Side-chain swaps in a minibinder against a cyanovirin-N domain protein

The target was a cyanovirin-N domain-containing protein from the leotiomyceta fungi. Its site combined acidic and aromatic side chains with an arginine and an isoleucine-bearing C-terminal tail.

Target sequence: MHYSKILVASAFIQGGLSTGILTYSGPDCTGEVQEFTLLSGCLGAVPRFMSYKENGWGPHEERIAFYDKPGCDEGGFLYDTWAYNGDYFHSHQCYNLNGHSPNGEQFAVSISLESEIVI

Starting binder, 85 residues: QFDPEAAIRLIAELSGVSEEELRLLAALAQNPDPEAQRAFVEKYSAYYKLMMRILDSRGVSPADRLLVRQFFRRLAKQSEKVRNQ

Backbone model:
């Protein structure tokens, strides 16, 4: 089932931002993989993932954030990083979500892209 | 529930920016004078970028990351509200 690749990305990103991510159900980029091209805002329900790789940098004024609750609920916020070559978004590197939490096994189920506020 | 004094103490501890400077930033966010808003934007951008570099480089807990993030988001909303009055 590949609903994530066509239902979110193809509807709204035709000429928009192109941050890409590969999510993996297991740690160390193992298990089932899903590919997402992200829009600005919240991708509120993704298959549970424990690790990820960068698959396309977005604009350097945006941050990608990870949540262990659906709907990008702030109560589930884990961390964010620059969507353009951030410290946790370098090319060809696998990032484990459990490396950013004291709570042992850690996963995410939603992702957001948020602009740096330029007022 | 967001605690702005806890956020100010944490940001000051992590960055070395004084608590007084952070309170000034919060006061500028609410000040409708156009020059105060220009000062807010400049200081906000500098402190936000500084804090993102610090959070990205250190093992800061999720709760502390959220507290820092909430501080800046609330100030930005306050400034936008003031600018749209």
């Amino acid at each position: 089932m590949h609903y994530s690749k066509i239902l979110v990305a193809s509807a709204f990103i035709q000429g928009g931002l192109s941050t890409g991510i590969l999510t993996y159900s297991g740690p160390d980029c193992t298990g089932e993989v899903q590919e997402f091209t992200l829009l600005s805002g919240c991708l509120g329900a993704v298959p549970r993932f424990m690790s990820y790789k960068e698959n396309g940098w977005g604009p350097h004024e945006e941050r990608i954030a990870f949540y262990d609750k659906p709907g990008c609920d702030e109560g589930g916020f884990l961390y964010d990083t620059w969507a353009y070559n951030g410290d946790y978004f370098h090319s060809h590197q696998c990032y484990n979500l459990n490396g950013h939490s004291p709570n042992g096994e850690q996963f995410a189920v939603s992702i957001s892209l948020e602009s740096e506020i330029v007022i | 529930q967001f605690d702005p004094e806890a956020a100010i103490r944490l940001i000051a501890e992590l960055s070395g920016v004084s608590e007084e400077e952070l309170r000034l930033l919060a006061a500028l966010a609410q000040n409708p004078d156009p020059e105060a808003q220009r000062a807010f934007v400049e200081k906000y951008s500098a402190y936000y970028k500084l804090m993102m570099r610090i959070l990205d480089s250190r093992g800061v807990s999720p709760a502390d990351r959220l507290l820092v993030r909430q501080f800046f988001r609330r100030l930005a909303k306050q400034s936008e509200k003031v600018r749209n009055q």

The binder faced this site with helices 3 and 4. Each variant was made from the template, meaning the best design so far. All structures and binding outcomes here were computed, and none was measured.

1. With serine 45 to aspartate, aspartate 56 to asparagine and alanine 76 to glutamate, predicted affinity fell sharply. Binder Asp56 had formed a salt bridge with target Arg63, while Ser45 and Ala76 only grazed the target's tail. The variant could not be placed reliably, so losing that bridge and adding acids near an acidic surface were only possible causes.

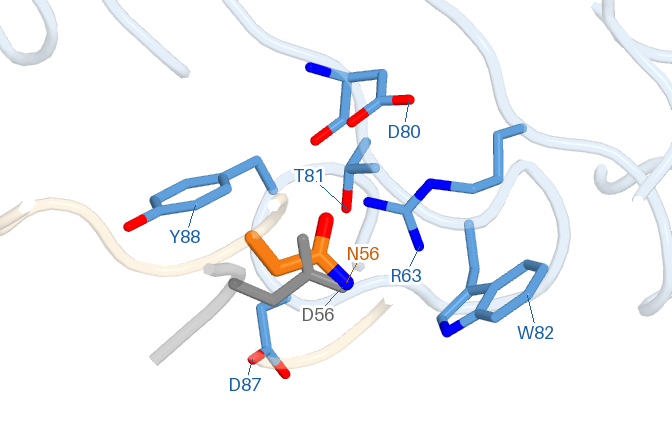
Aspartate 56 to asparagine, overlaid on the earlier pose near target Arg63, Trp82 and Asp87, with the old side chain gray, the new one orange and target residues blue. Each close-up shows one of several predicted models, with close polar atoms joined by dashes; the discussion ignores those that don't recur across predictions.

2. Aspartate 56 to asparagine, arginine 58 to glutamate and arginine 69 to lysine came out far behind in the prediction. On helix 4, Arg69 had hydrogen-bonded to target Tyr67, lain against Phe77 and paired with Glu114. The binder's loop residue Arg58 had no lasting contact. No dependable pose emerged, and the swaps' effects could not be separated.

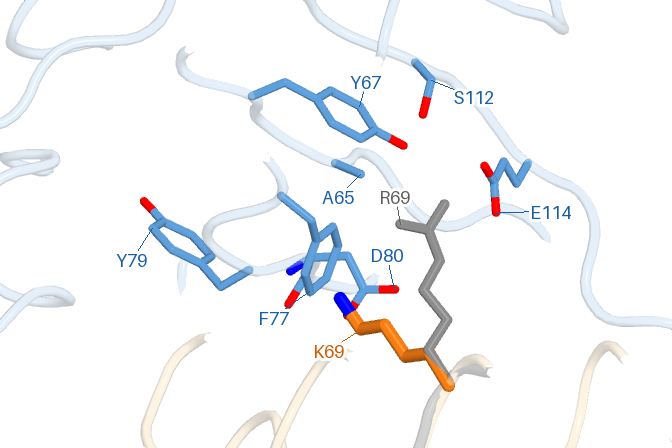
Arginine 69 to lysine, overlaid on the earlier pose near target Tyr67, Phe77 and Glu114.

3. Serine 45 to tryptophan raised predicted affinity greatly. Where the helix 3 serine had just brushed target Glu116, the indole lay along Glu114, Ser115 and Glu116, probably burying surface that serine could not reach. The binder shifted: its Arg38 met target Ile119, its Val41 met Ile117, and its Tyr44 hydrogen-bonded to Glu114, while its Arg69 and Arg73 lost their bridges to that glutamate. This variant became the template.

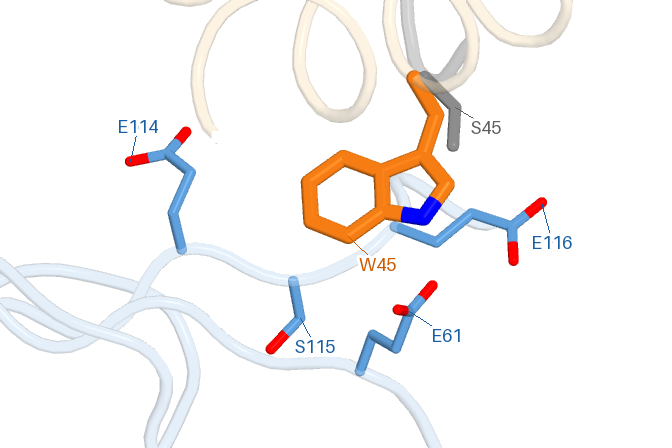
Serine 45 to tryptophan near target Glu61 and Glu114 through Glu116, with the old binder overlaid on the new pose.

4. Valine 41 to glutamate, lysine 49 to glycine and arginine 69 to lysine were expected to reduce affinity severely. Binder Val41 had rested on target Ile117 and Ile119, Lys49 had paired with target Glu61, and Arg69 with target Glu74 and Asp80. The new pose was uncertain, but a charge against the isoleucines or a glycine within helix 3 could have been costly.

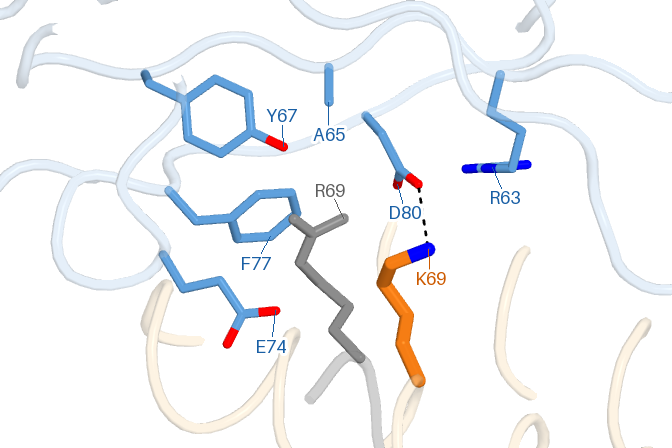
Arginine 69 to lysine near target Tyr67, Glu74, Phe77 and Asp80.

5. Alanine 76 to glutamate left predicted affinity about level. Both side chains only skimmed target Ile117, suggesting that this helix 4 position lay at the rim, where a charge could stay solvated. Contacts with target Glu114 rearranged to no evident benefit, and the swap was not kept.

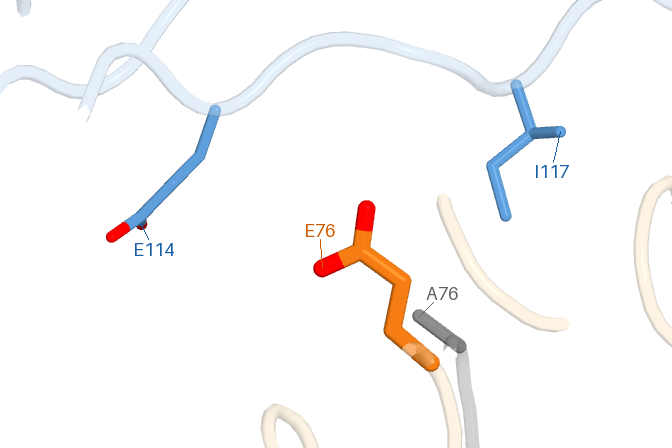
Alanine 76 to glutamate beside target Glu114 and Ile117.

6. The variant with valine 41 to isoleucine, aspartate 56 to glutamate and arginine 83 to tyrosine finished far behind in the prediction. Binder Val41 and Arg83 had both touched target Ile119, while Asp56 had engaged target Arg63 and Trp82. Even conservative swaps can upset close spacing, but without a trustworthy pose the cause stayed unclear.

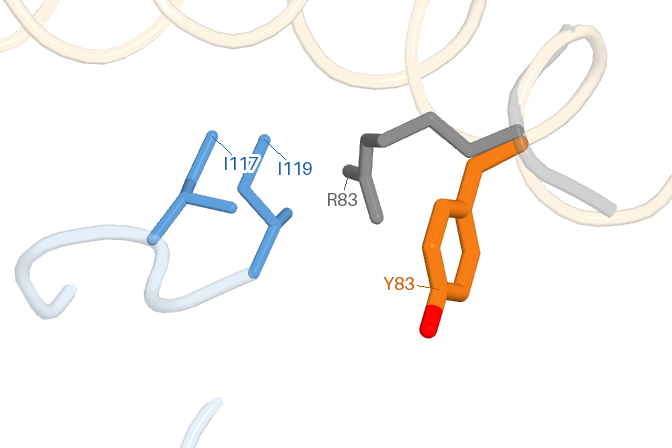
Arginine 83 to tyrosine, overlaid on the earlier pose near target Ile117 and Ile119.

7. Tyrosine 44 to histidine, proline 62 to lysine and leucine 66 to methionine came out ahead in the prediction. Early in helix 4, Pro62 had made no stable contact, whereas lysine lay against target Phe77 and Leu78 and hydrogen-bonded to the Phe77 backbone. Binder Met66 kept leucine's contact with target Glu74 and added Phe77, while His44 gave up tyrosine's hydrogen bond to target Glu114. Better coverage of Phe77 by long, flexible side chains plausibly outweighed that loss, though no swap was tested alone. All three passed into the template.

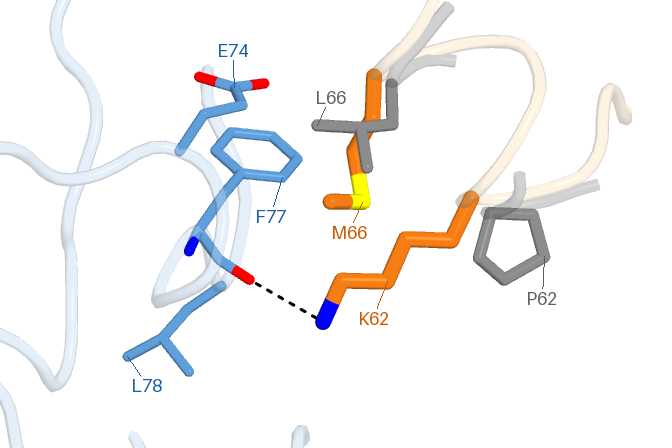
Leucine 66 to methionine and proline 62 to lysine near target Glu74, Phe77 and Leu78.

8. After arginine 38 to asparagine, methionine 52 to glutamine and lysine 62 to aspartate, predicted affinity dropped steeply. Binder Asn38 scarcely reached target Ile119, and the short Asp62 lost lysine's hold on target Phe77 and Leu78. Binder Gln52 stayed against target Arg63 and Trp82 and added a hydrogen bond to Arg63, which apparently did not make up for the lost packing.

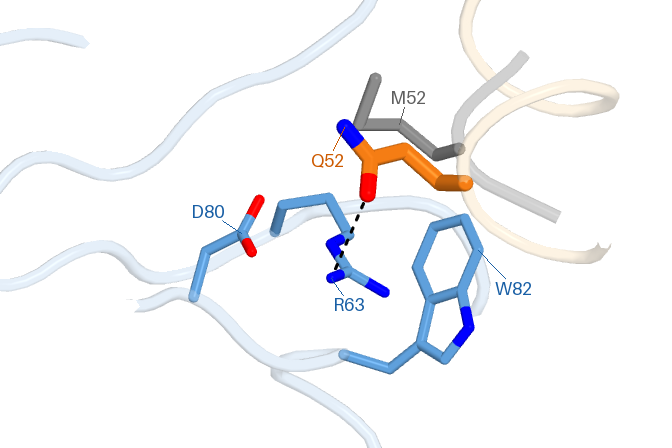
Methionine 52 to glutamine near target Arg63, Asp80 and Trp82.

9. Aspartate 56 to glutamine lowered predicted affinity. The amide still hydrogen-bonded to target Trp82 and added a bond to Asp87, but the salt bridge with target Arg63 was gone. That charge pair seemed worth more than relief from the nearby like charge of target Asp80.

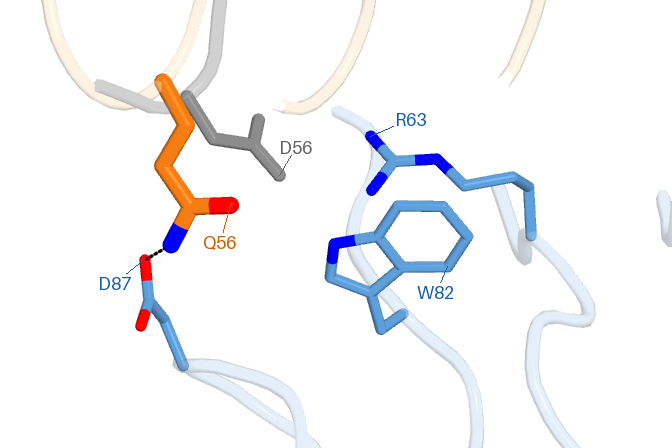
Aspartate 56 to glutamine near target Arg63, Trp82 and Asp87.

10. Arginine 53 to valine, arginine 69 to glutamate and arginine 73 to glutamate were expected to reduce affinity drastically. Binder Arg53 had bridged to target Glu61, Arg69 to target Glu74 and Asp80, and Arg73 to target Glu74. No reliable complex was obtained, but the charge reversals presumably turned attraction into repulsion.

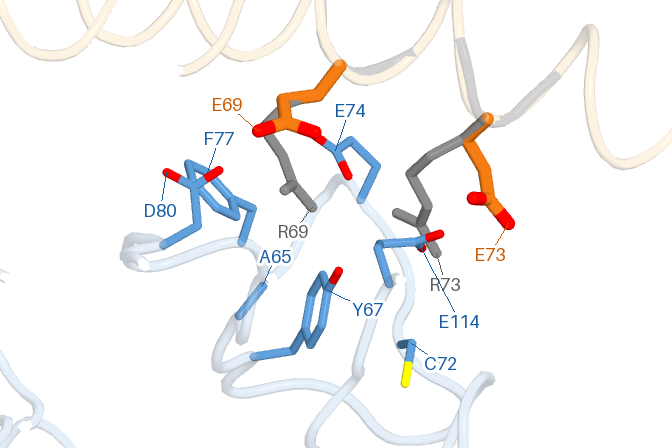
Arginine 69 to glutamate and arginine 73 to glutamate, overlaid on the earlier pose near target Cys72, Glu74 and Asp80.

11. Arginine 69 to lysine, on its own, came out behind in the prediction. Lysine kept target Phe77 and Asp80 and paired with Glu114, but lost the Tyr67 hydrogen bond and Glu74 bridge and sat near the target's positive Arg63. Charge alone appeared insufficient, probably because arginine's broad guanidinium reaches partners in several directions.

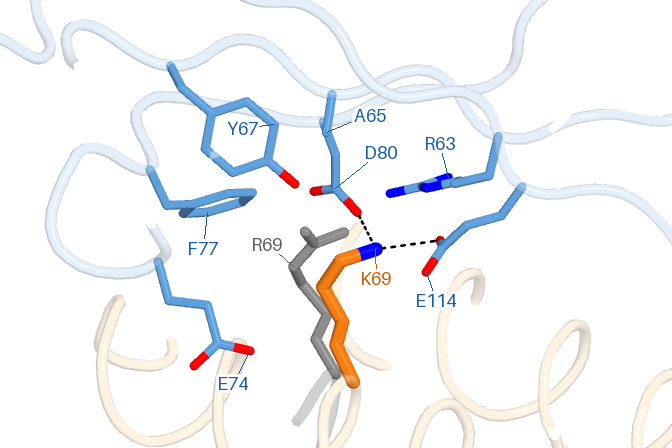
Arginine 69 to lysine among target Arg63, Tyr67, Glu74, Asp80 and Glu114.

12. Combining tryptophan 45 to asparagine, lysine 49 to valine and arginine 69 to tyrosine made predicted affinity fall heavily. The swaps removed the indole lying along the target's tail, a bridge to target Glu61, and the bridges to Glu74 and Asp80. Both helices probably lost anchorage, although the pose was too uncertain to interpret.

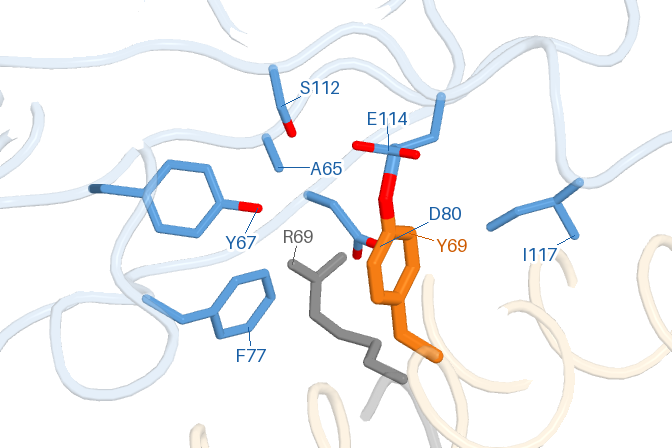
Arginine 69 to tyrosine near target Tyr67, Phe77 and Asp80.

13. Valine 41 to isoleucine, tryptophan 45 to asparagine and arginine 53 to tyrosine trailed far behind in the prediction. The binder shifted, leaving Ile41 and Tyr53 without steady partners in place of the target's tail isoleucines and Glu61. Binder Asn45 touched target Ile117 instead of the broad patch tryptophan had covered, suggesting a general loosening of helix 3 from the site.

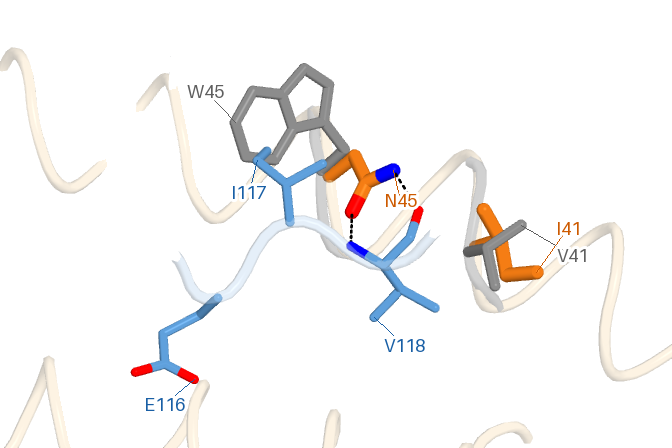
Tryptophan 45 to asparagine and valine 41 to isoleucine near target Glu116, Ile117 and Val118, with the old binder overlaid on the new pose.

14. With methionine 52 to tyrosine, arginine 53 to lysine and lysine 62 to tyrosine, predicted affinity fell. Binder Tyr52 added a hydrogen bond to target Asp80, and Tyr62 kept the bond to the target's Phe77 backbone while trading Leu78 for Ser101 and Pro102. However, binder Lys53 did not retain the bridge to target Glu61, and the binder's Trp45 and Tyr48 no longer packed against target Glu114. Those losses may have outweighed the gains.

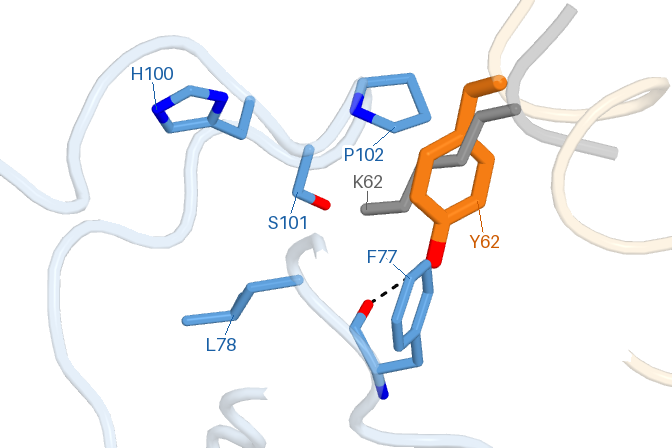
Lysine 62 to tyrosine near target Phe77, Leu78, Ser101 and Pro102.

15. Tryptophan 45 to isoleucine, lysine 49 to isoleucine and lysine 62 to arginine were expected to reduce affinity greatly. Binder Ile45 hardly reached the target, hinting that hydrophobicity could not replace the indole's breadth. Binder Ile49 touched target Glu61 but could not pair with its charge, and Arg62 only grazed target Phe77 and Leu78. Each could have contributed.

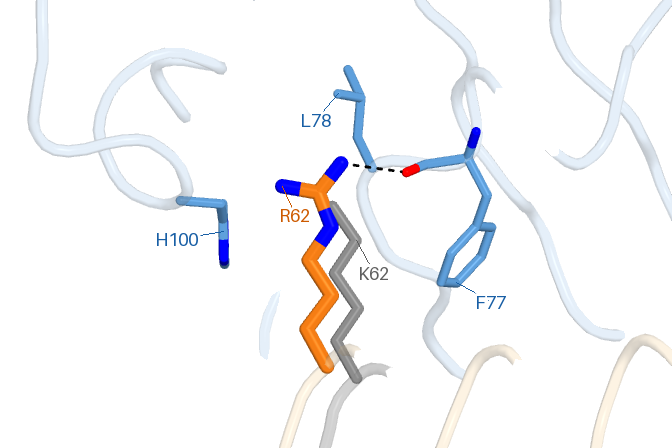
Lysine 62 to arginine near target Phe77, Leu78 and His100.

16. Arginine 69 to histidine came out far behind in the prediction. The ring touched target Phe77 and hydrogen-bonded to Asp80, but the salt bridges and the bond to Tyr67 disappeared. Being shorter and largely neutral probably made histidine a poorer substitute than lysine, even with binder Arg74 now bridging to target Glu74.

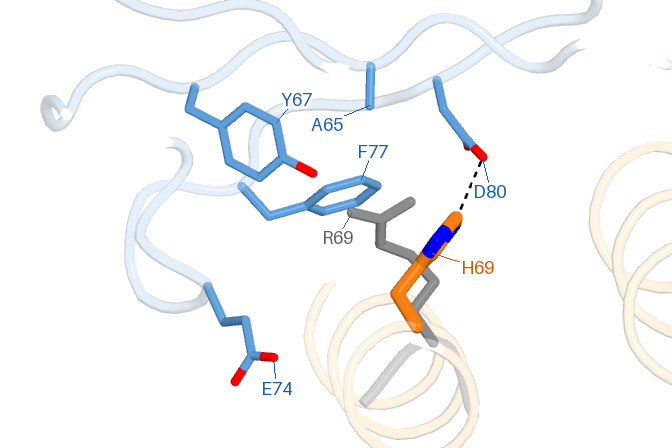
Arginine 69 to histidine near target Tyr67, Glu74, Phe77 and Asp80.

The best design was variant 7, which carried serine 45 to tryptophan, tyrosine 44 to histidine, proline 62 to lysine and leucine 66 to methionine. It came out far ahead of the start in the prediction, with a confidently modelled interface.

Final sequence: QFDPEAAIRLIAELSGVSEEELRLLAALAQNPDPEAQRAFVEKHWAYYKLMMRILDSRGVSKADRMLVRQFFRRLAKQSEKVRNQ

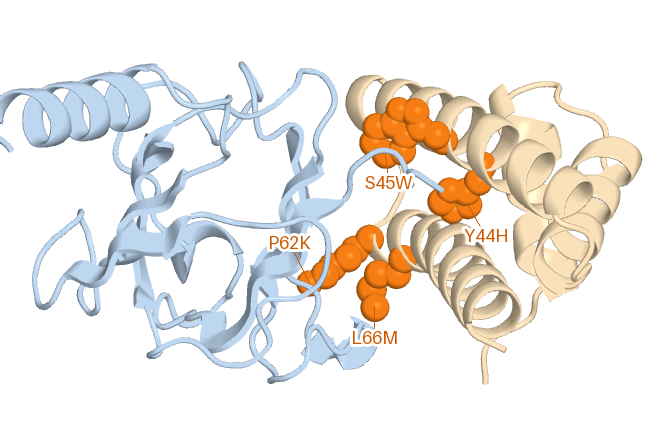
The final complex, with the target pale blue, the binder pale orange and side chains that differ from the start as orange spheres.

On binder helix 3, the predictions favored tryptophan at 45, spread across target Glu61 and Glu114 through Glu116, and aspartate at 56, paired with target Arg63. On helix 4 they favored arginine at 69, linking target Tyr67, Glu74, Phe77 and Asp80. Single swaps supported each of these choices.

Less firmly, grouped swaps favored the binder's Lys62 and Met66 around target Phe77, Lys49 and Arg53 beside target Glu61, Met52 against target Arg63 and Trp82, and Val41 on the tail isoleucines. The predictions argued against shrinking binder position 45, neutralizing 56, replacing Arg69 even with lysine, or placing acids opposite the target's acids, although glutamate was tolerated at the peripheral position 76.